Biochemist: How does the starting antibody Fv sit on its target, ribosomal protein uL18 from Francisella tularensis subsp. mediasiatica?

Target: MDKKTARLSRSKRTRIKLRELGHTRLCVYRTPRHVYAQVISGDGSTVLVAASTVEKDVKAKCKYTGNVESAAIVGEIIADRCKEKGISQVAFDRSGYKYHGRVKALVEAAREHGLQF

Starting design: VH: QITLKESGPTLVKPTQTLTLTCTVSGFSLTDFSVHWIRQPPGKALEWLGVIYAGGVQLYNAAFMSRLTITKDNSKNQVVLTMNNMDPVDTATYYCARQRRGLRALDYWGQGTLVTVSS VL: DIQMTQSPSSLSASVGDRVTITCKASQDIRNYLAWYQQKPGKAPKLLIYDASTRFTGVPDRFSGSGYGTDFTFTISSLQPEDIATYFCQQFFRFSYTFGQGTKLEIK

Here is the predicted structure of the unmutated complex.
């Protein structure tokens, strides 16, 4: 099983559980060069807010878009955008990724900016 | 009673490595983030970096090539290491705490003056 | 980095005066602004966060306002113990920059 297929299988179990609970969720996805975050409605039908390292504002602040610093910036941005939409609490969906590196930096920065998990 | 206290050498020679320890009390490093800030004599405060409660470090880009922040949660210690010190790095160095979700530094250490000279 | 420009750099006022200090950000920082008091030879103390919220134990005479780029810090009736340097900090994006400070003296 390739890495993408194994990751998607792991994320499927988490997503089924989160949908059963009906919680708004923060979903994270990464590639070698970028990291992406989405906050999705409880029924999974709507992306409420999103942020990623592909945005011009993030690229302007970061020398590199595939590191801990750029992921932390995305974490700050997603938390700010949640606050603007009145979203204070989410369930975290790491999308089958391990909790370290860029994923951890994004989530920890979001927590420091006030997003509750 | 929440306290932070900076300790380490007060005189460092140019090119040497500065190591400062922030010892905390009254809160857990697993729950709070710790920032390092410095203030050169007569000048503005400069933010150096942070170690989050979860252990992620972020650094000011101007210093990140020579700056490392580490911690030992069980010893209540946060350590700043700054390589290749220069006389312009003479400053009072502070550690300060941040509660998650509070967009400010709510408690500061008393600071320690570090002089860099021959 | 987001630059924080504070004014005035110093001021002198009498006990009982209303004192106003401003801080301008080089870009929109929402209300992610803190104000600190630093008395001579002492560590900074948090007074205001989120532009207008007083920290626990801070007297009512200290207040803050603003959103976006323009922020104001006010002491409604200056007291002798308010001799200090006051400075702002943006908490919108690291490197969480500080203003230069305003030195306040009593006439």

Structural biologist: The structures are modelled, so every effect on binding is a prediction too. H: and L: mark the antibody's heavy and light chains, each numbered sequentially; unprefixed residues are the target's.

The Fv covers a largely acidic, helical surface. Its heavy loops gather around Lys104, Glu108 and Glu112, while its light loops follow the stretch from Glu69 to Glu84.

Biochemist: What does the first candidate, L:Arg30→Lys, do?

Structural biologist: The arginine, in CDR-L1, forms a salt bridge with Glu84. The predicted effect is neutral, and the starting design remains the incumbent. Lysine only grazes Glu84, suggesting that this bridge contributes little.

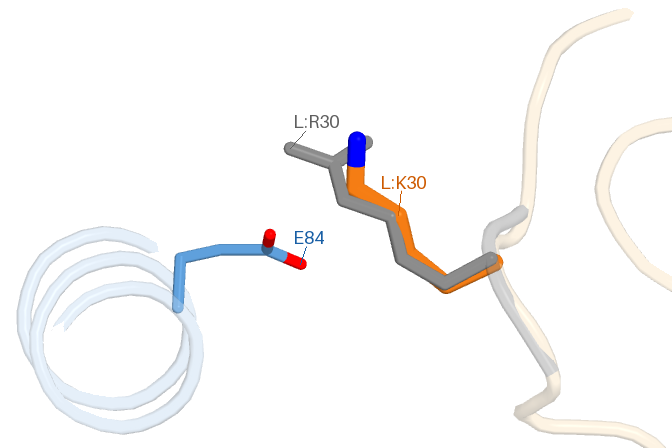
L:Arg30→Lys beside Glu84, with the old side chain gray, the new one orange and the target blue. In every panel, a dashed line is a polar contact in that particular model; a bond that most other predictions lack is treated as absent in the text.

Biochemist: What about H:Tyr52→Leu, H:Gln57→Lys and H:Gln98→Arg together?

Structural biologist: In CDR-H2, the tyrosine rests against Glu108, Ala109 and Glu112, and H:Gln57 brushes Val68. H:Gln98, in CDR-H3, hardly reaches Glu112. This candidate is a better predicted binder and becomes the incumbent.

Leucine keeps the glutamate contacts, and lysine stays marginal. H:Arg98 takes over the Glu112 salt bridge from H:Arg100 and also hydrogen-bonds to that glutamate's backbone. Its reach and charge may explain the gain, though no mutation is isolated.

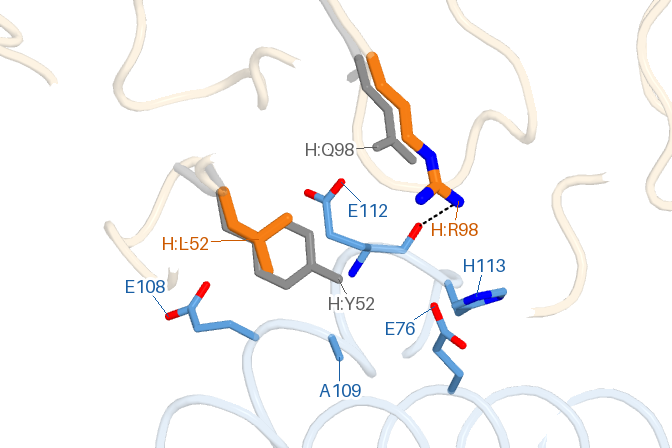
H:Tyr52→Leu and H:Gln98→Arg near Glu108, Ala109, Glu112 and His113.

Biochemist: And H:Leu52→Arg with L:Tyr32→Gln and L:Tyr96→Glu?

Structural biologist: The leucine contacts Glu108 and Glu112. L:Tyr32 hydrogen-bonds to Asp80 and leans on His113, while L:Tyr96 hydrogen-bonds to Glu76. The candidate is far inferior by the score and is dropped.

The Fv shifts: H:Arg52 lies against Glu108 and Ala109, L:Gln32 bonds to Lys61, and L:Glu96 has no lasting partner. Losing both rings while adding negative charge near Glu76 is a plausible cause.

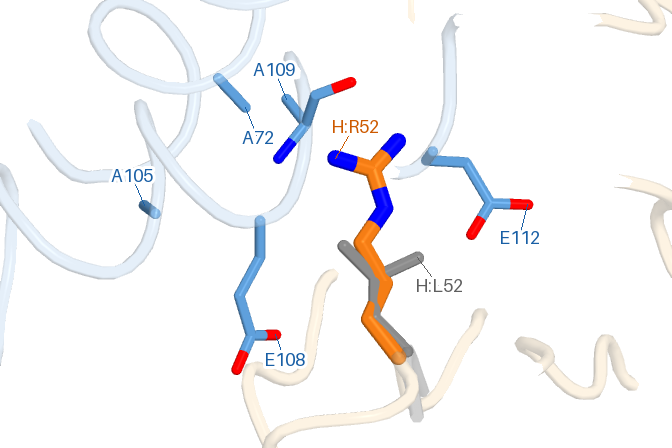
H:Leu52→Arg among Ala105, Glu108, Ala109 and Glu112.

Biochemist: How do L:Arg30→Ser and L:Ser95→Asp fare?

Structural biologist: The arginine pairs with Glu84, and the CDR-L3 serine skims Lys61. By the score it is roughly a tie, so the incumbent stays. Neither new residue holds a contact, although H:Arg103 gains a bridge to Asp80 that may offset the losses.

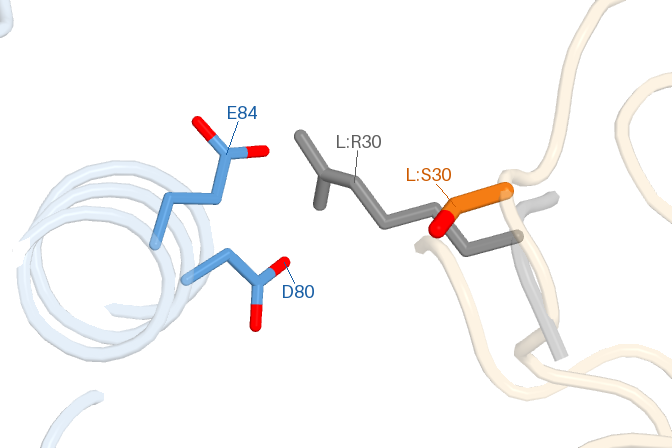
L:Arg30→Ser near Asp80 and Glu84.

Biochemist: What happens with H:Arg100→Tyr, L:Arg30→Lys and L:Phe94→Trp?

Structural biologist: H:Arg100 bridges to Glu108 but sits beside the like-charged Arg111. L:Arg30 pairs with Glu84, and L:Phe94 covers Glu69, Ala72 and Ile73. Predicted binding is essentially unchanged, and none is kept.

Tyrosine hydrogen-bonds to Arg111, lysine retains the Glu84 bridge, and tryptophan still covers Glu69 and Ile73. Removing both an attraction and a repulsion with H:Arg100 may be an even trade.

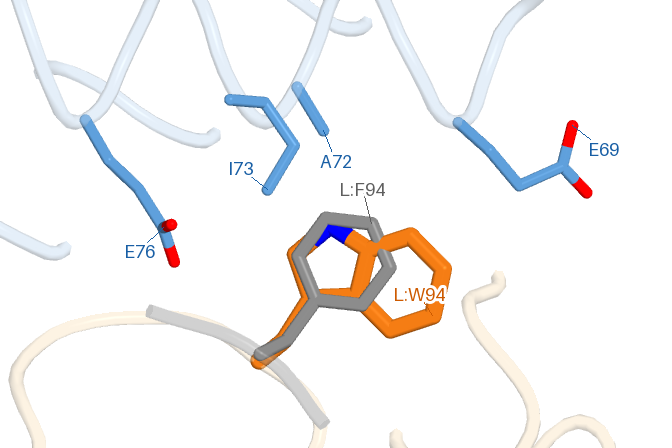
L:Phe94→Trp beside Glu69, Ala72, Ile73 and Glu76.

Biochemist: Then H:Val56→His, H:Leu58→Val and H:Arg100→Lys?

Structural biologist: H:Val56 nestles against Lys104, Ala105 and Glu108, H:Leu58 meets Ala72, and H:Arg100 bridges to Glu108. The predicted effect is strongly negative, leaving the incumbent in place.

Histidine lies against Val68 and Ala105, the shorter valine scarcely reaches Ala72, and lysine touches Arg111 without bridging to Glu108. Looser CDR-H2 packing could contribute, but the mutations' effects cannot be separated.

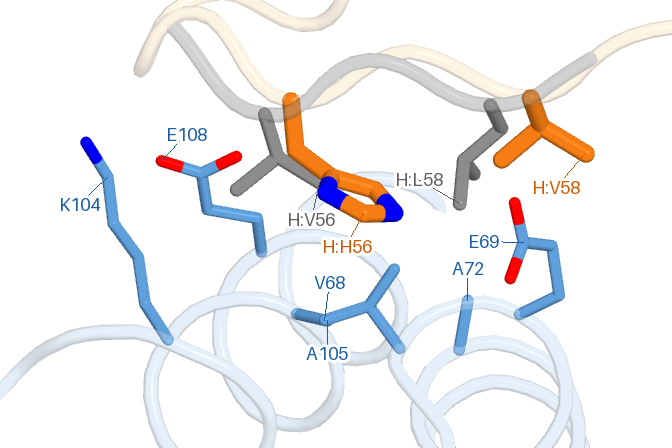
H:Val56→His and H:Leu58→Val near Val68, Ala72, Ala105 and Glu108.

Biochemist: What does L:Arg30→Ser do alone?

Structural biologist: It again replaces the partner of Glu84. The candidate is about level by the score and is not adopted. Serine makes no persistent contact, which strengthens the inference that this bridge is dispensable.

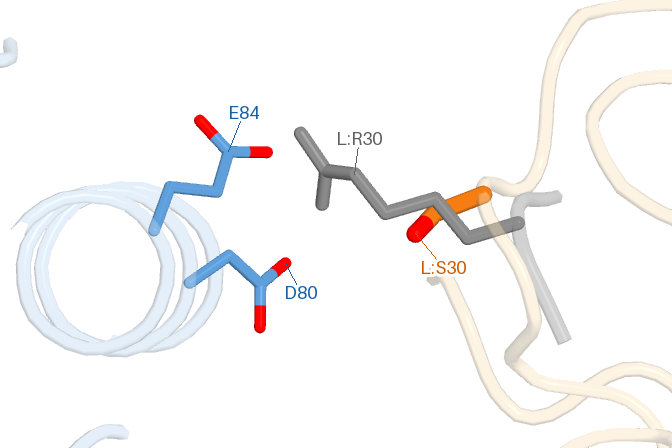
L:Arg30→Ser with the target's Asp80 and Glu84.

Biochemist: And L:Phe91→Leu?

Structural biologist: This CDR-L3 phenylalanine has only a glancing contact with His113. The candidate is superior by the score and becomes the incumbent. Leucine touches His113 just as faintly, so the contacts do not explain the gain.

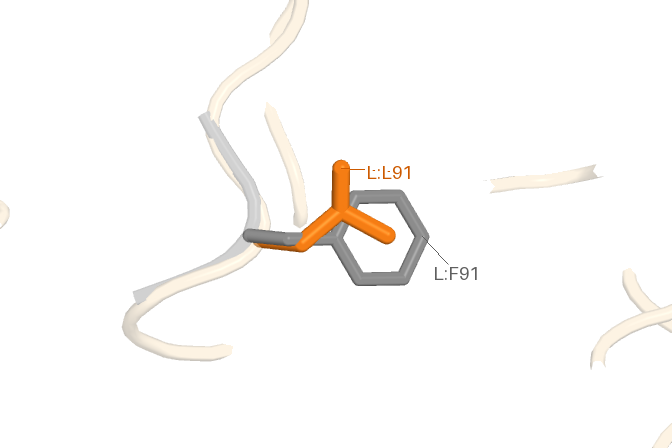
L:Phe91→Leu, with no target residue close enough to draw.

Biochemist: What about H:Leu52→Tyr combined with L:Arg93→Ser?

Structural biologist: The leucine sits against Glu108 and Glu112. L:Arg93 stretches along Glu76 and Ile77 and bridges to Asp80. The result is a poorer predicted binder, and it is set aside.

Tyrosine regains Ala109, but serine merely brushes Lys61, and H:Arg98 and H:Arg100 lose their glutamate bridges. Either the lost light-chain packing or the disturbed heavy-chain pairing could be responsible.

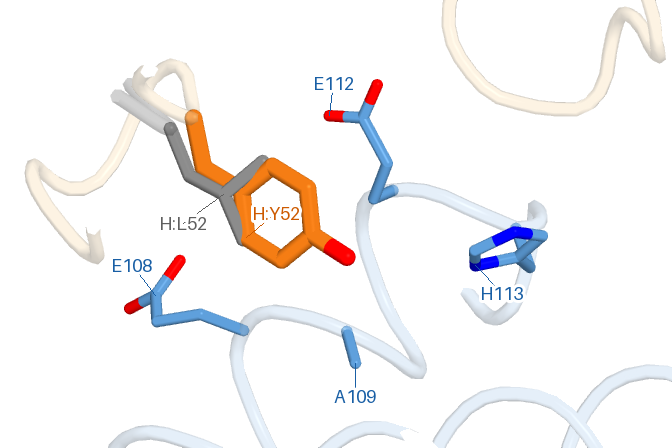
H:Leu52→Tyr near Glu108, Ala109, Glu112 and His113.

Biochemist: How does H:Gly54→Tyr compare?

Structural biologist: The CDR-H2 glycine hydrogen-bonds through its backbone to Lys104. Here the predicted effect is negative, so glycine stays. Tyrosine preserves that bond and presses against Glu108, while H:Arg100 loses its Glu108 bridge. The ring may crowd this spot, or the loop may need glycine's flexibility.

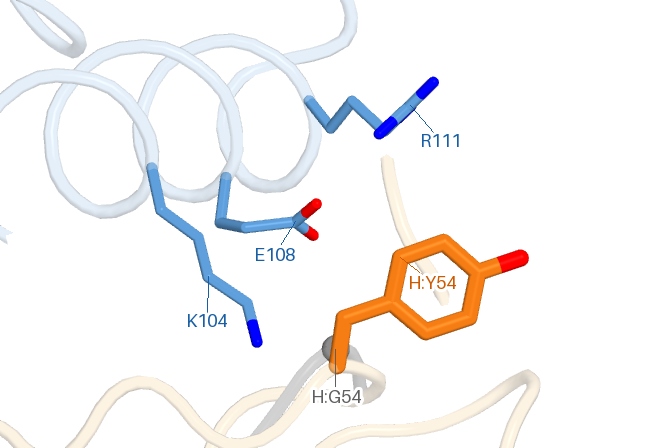
H:Gly54→Tyr beside Lys104, Glu108 and Arg111.

Biochemist: And H:Leu29→Val with H:Ala104→Gly?

Structural biologist: These residues, in CDR-H1 and CDR-H3, have no stable contact with the target. The predicted effect is negligible, and the incumbent stands. Their replacements make none either. Elsewhere, Asp80 trades L:Arg93 for L:Arg30 as its salt-bridge partner, perhaps an equal exchange.

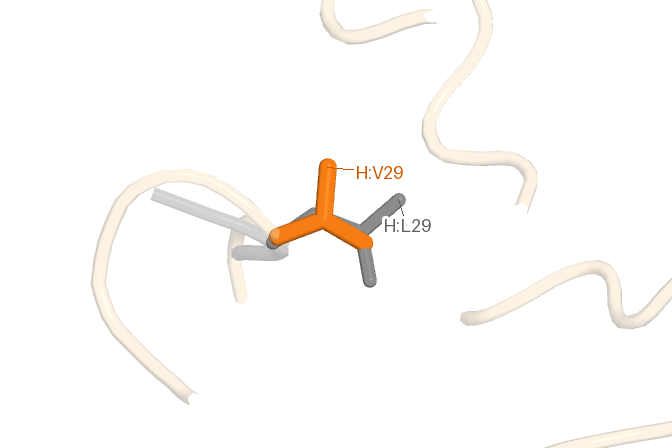
H:Leu29→Val, with no target residue near enough to show.

Biochemist: What follows from H:Leu58→Ser?

Structural biologist: The leucine lies against Ala72. This candidate is inferior by the score and is discarded. Serine loses touch with the target, and L:Phe94 comes off Glu69. Since valine also fell short of Ala72, this position probably benefits from a nonpolar side chain long enough to reach the alanine's methyl group.

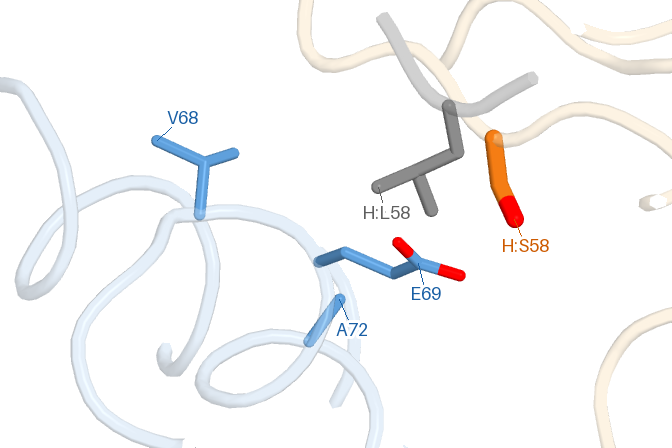
H:Leu58→Ser opposite Val68, Glu69 and Ala72.

Biochemist: What about H:Ser33→Glu, H:Gly101→Asn and L:Tyr32→His?

Structural biologist: The CDR-H1 serine hydrogen-bonds to Glu112, and the glycine bonds to the same residue, backbone to backbone. The tyrosine engages Asp80 and His113. This is a much poorer predicted binder, so nothing carries forward.

The binding pose moves, with H:Glu33 near Glu112, asparagine bonding to the backbone of Gly114, and histidine only grazing Asp80 and Glu84. Repulsion between the glutamates and the loss of the original hydrogen bonds are likely contributors.

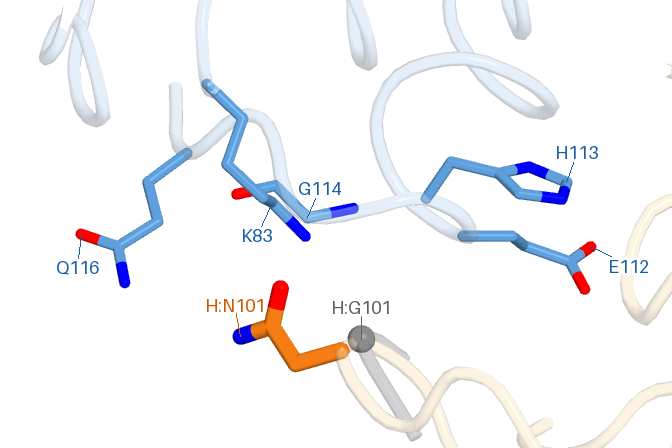
H:Gly101→Asn near Glu112, His113 and Gly114.

Biochemist: How do L:Arg93→Tyr and L:Phe94→Gly do?

Structural biologist: The arginine runs along Glu76 and Ile77 and pairs with Asp80. The phenylalanine covers Glu69, Ala72 and Ile73, with its backbone bonded to Lys61. The predicted effect is slightly positive, making this the incumbent.

Tyrosine spreads across Lys61, Glu76, Ile77 and Asp80, hydrogen-bonding to the aspartate. Both new residues bond to Glu76 through their backbones. This broad fit may just outweigh the lost phenyl ring and salt bridge, though neither mutation can be credited separately.

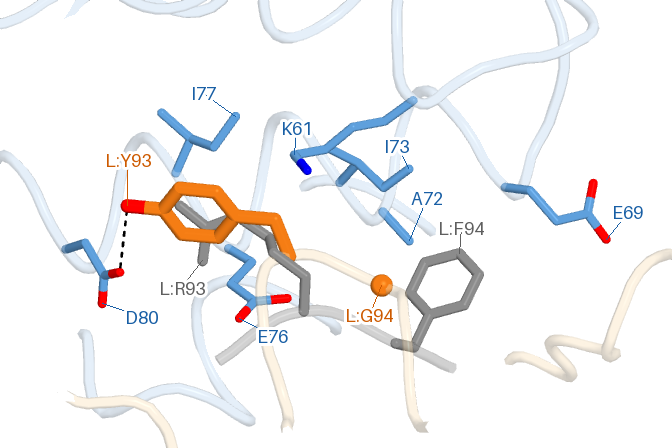
L:Arg93→Tyr and L:Phe94→Gly near Lys61, Ile73, Glu76, Ile77 and Asp80.

Biochemist: And L:Leu91→Lys?

Structural biologist: The leucine now lightly touches Glu76. The candidate is a comparable predicted binder, so leucine is retained. Lysine forms a salt bridge with Glu76, but L:Tyr93 loses its backbone bond there, so one interaction may simply replace another.

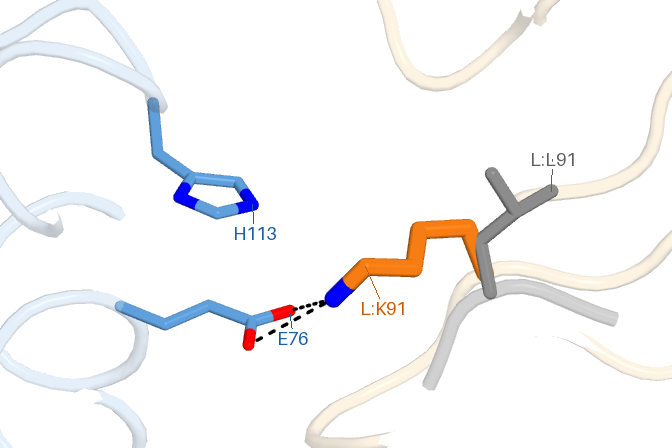
L:Leu91→Lys near Glu76 and His113.

Biochemist: What about H:Val56→Ile, H:Arg98→Gly and H:Arg100→Gln?

Structural biologist: The valine contacts Lys104, Ala105 and Glu108. H:Arg98 now leans on and hydrogen-bonds to His113, while H:Arg100 lies against Arg111 and Glu112. By the score, the candidate is far inferior, and the incumbent holds.

Isoleucine and glutamine preserve their predecessors' packing, but glycine gives up His113 and hardly reaches Glu112. Losing H:Arg98 is a reasonable suspect, as is removing two positive charges from a loop facing an acidic surface.

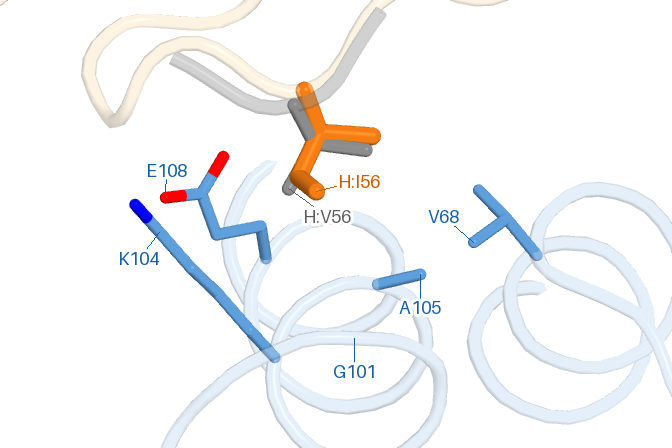
H:Val56→Ile among Val68, Lys104, Ala105 and Glu108.

Biochemist: Which design comes out best overall?

Structural biologist: The one carrying H:Tyr52→Leu, H:Gln57→Lys, H:Gln98→Arg, L:Phe91→Leu, L:Arg93→Tyr and L:Phe94→Gly. It is a far better predicted binder than the start, and its interface is modelled with confidence.

Final design: VH: QITLKESGPTLVKPTQTLTLTCTVSGFSLTDFSVHWIRQPPGKALEWLGVILAGGVKLYNAAFMSRLTITKDNSKNQVVLTMNNMDPVDTATYYCARRRRGLRALDYWGQGTLVTVSS VL: DIQMTQSPSSLSASVGDRVTITCKASQDIRNYLAWYQQKPGKAPKLLIYDASTRFTGVPDRFSGSGYGTDFTFTISSLQPEDIATYFCQQLFYGSYTFGQGTKLEIK

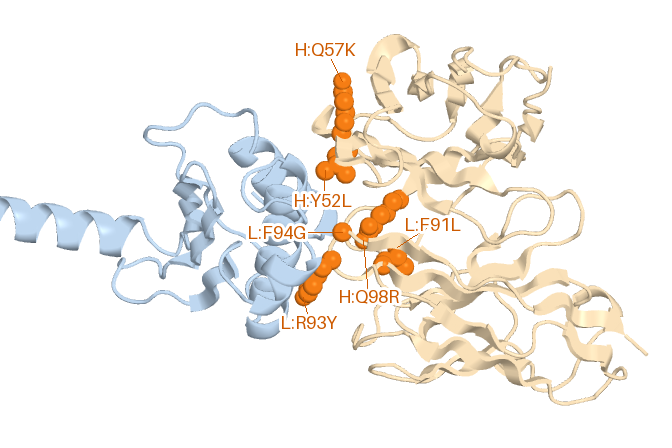
The final complex, with the target pale blue, the binder pale orange and the side chains that differ from the start as orange spheres.

Biochemist: So what does this target want from a binder?

Structural biologist: From single mutations, the predictions favor the nonpolar reach of H:Leu58 toward Ala72, the compact H:Gly54 beside Lys104, and L:Leu91, or lysine there, over phenylalanine.

Combined mutations give less certain support to a positive H:Arg98 near Glu112 and His113, aliphatic H:Leu52 and H:Val56 against Glu108, and small H:Ser33 and H:Gly101 hydrogen-bonding to Glu112. On the light chain, they favor L:Tyr32 bonding to Asp80 and a large residue such as L:Tyr93 across Glu76 and Ile77.

The predictions argue against placing acidic side chains opposite Glu76 or Glu112, or cutting back the long residues that reach the helices. Yet a salt bridge does not guarantee a gain on this acidic surface: removing the one to Glu84 or adding one to Glu76 leaves predicted binding about the same.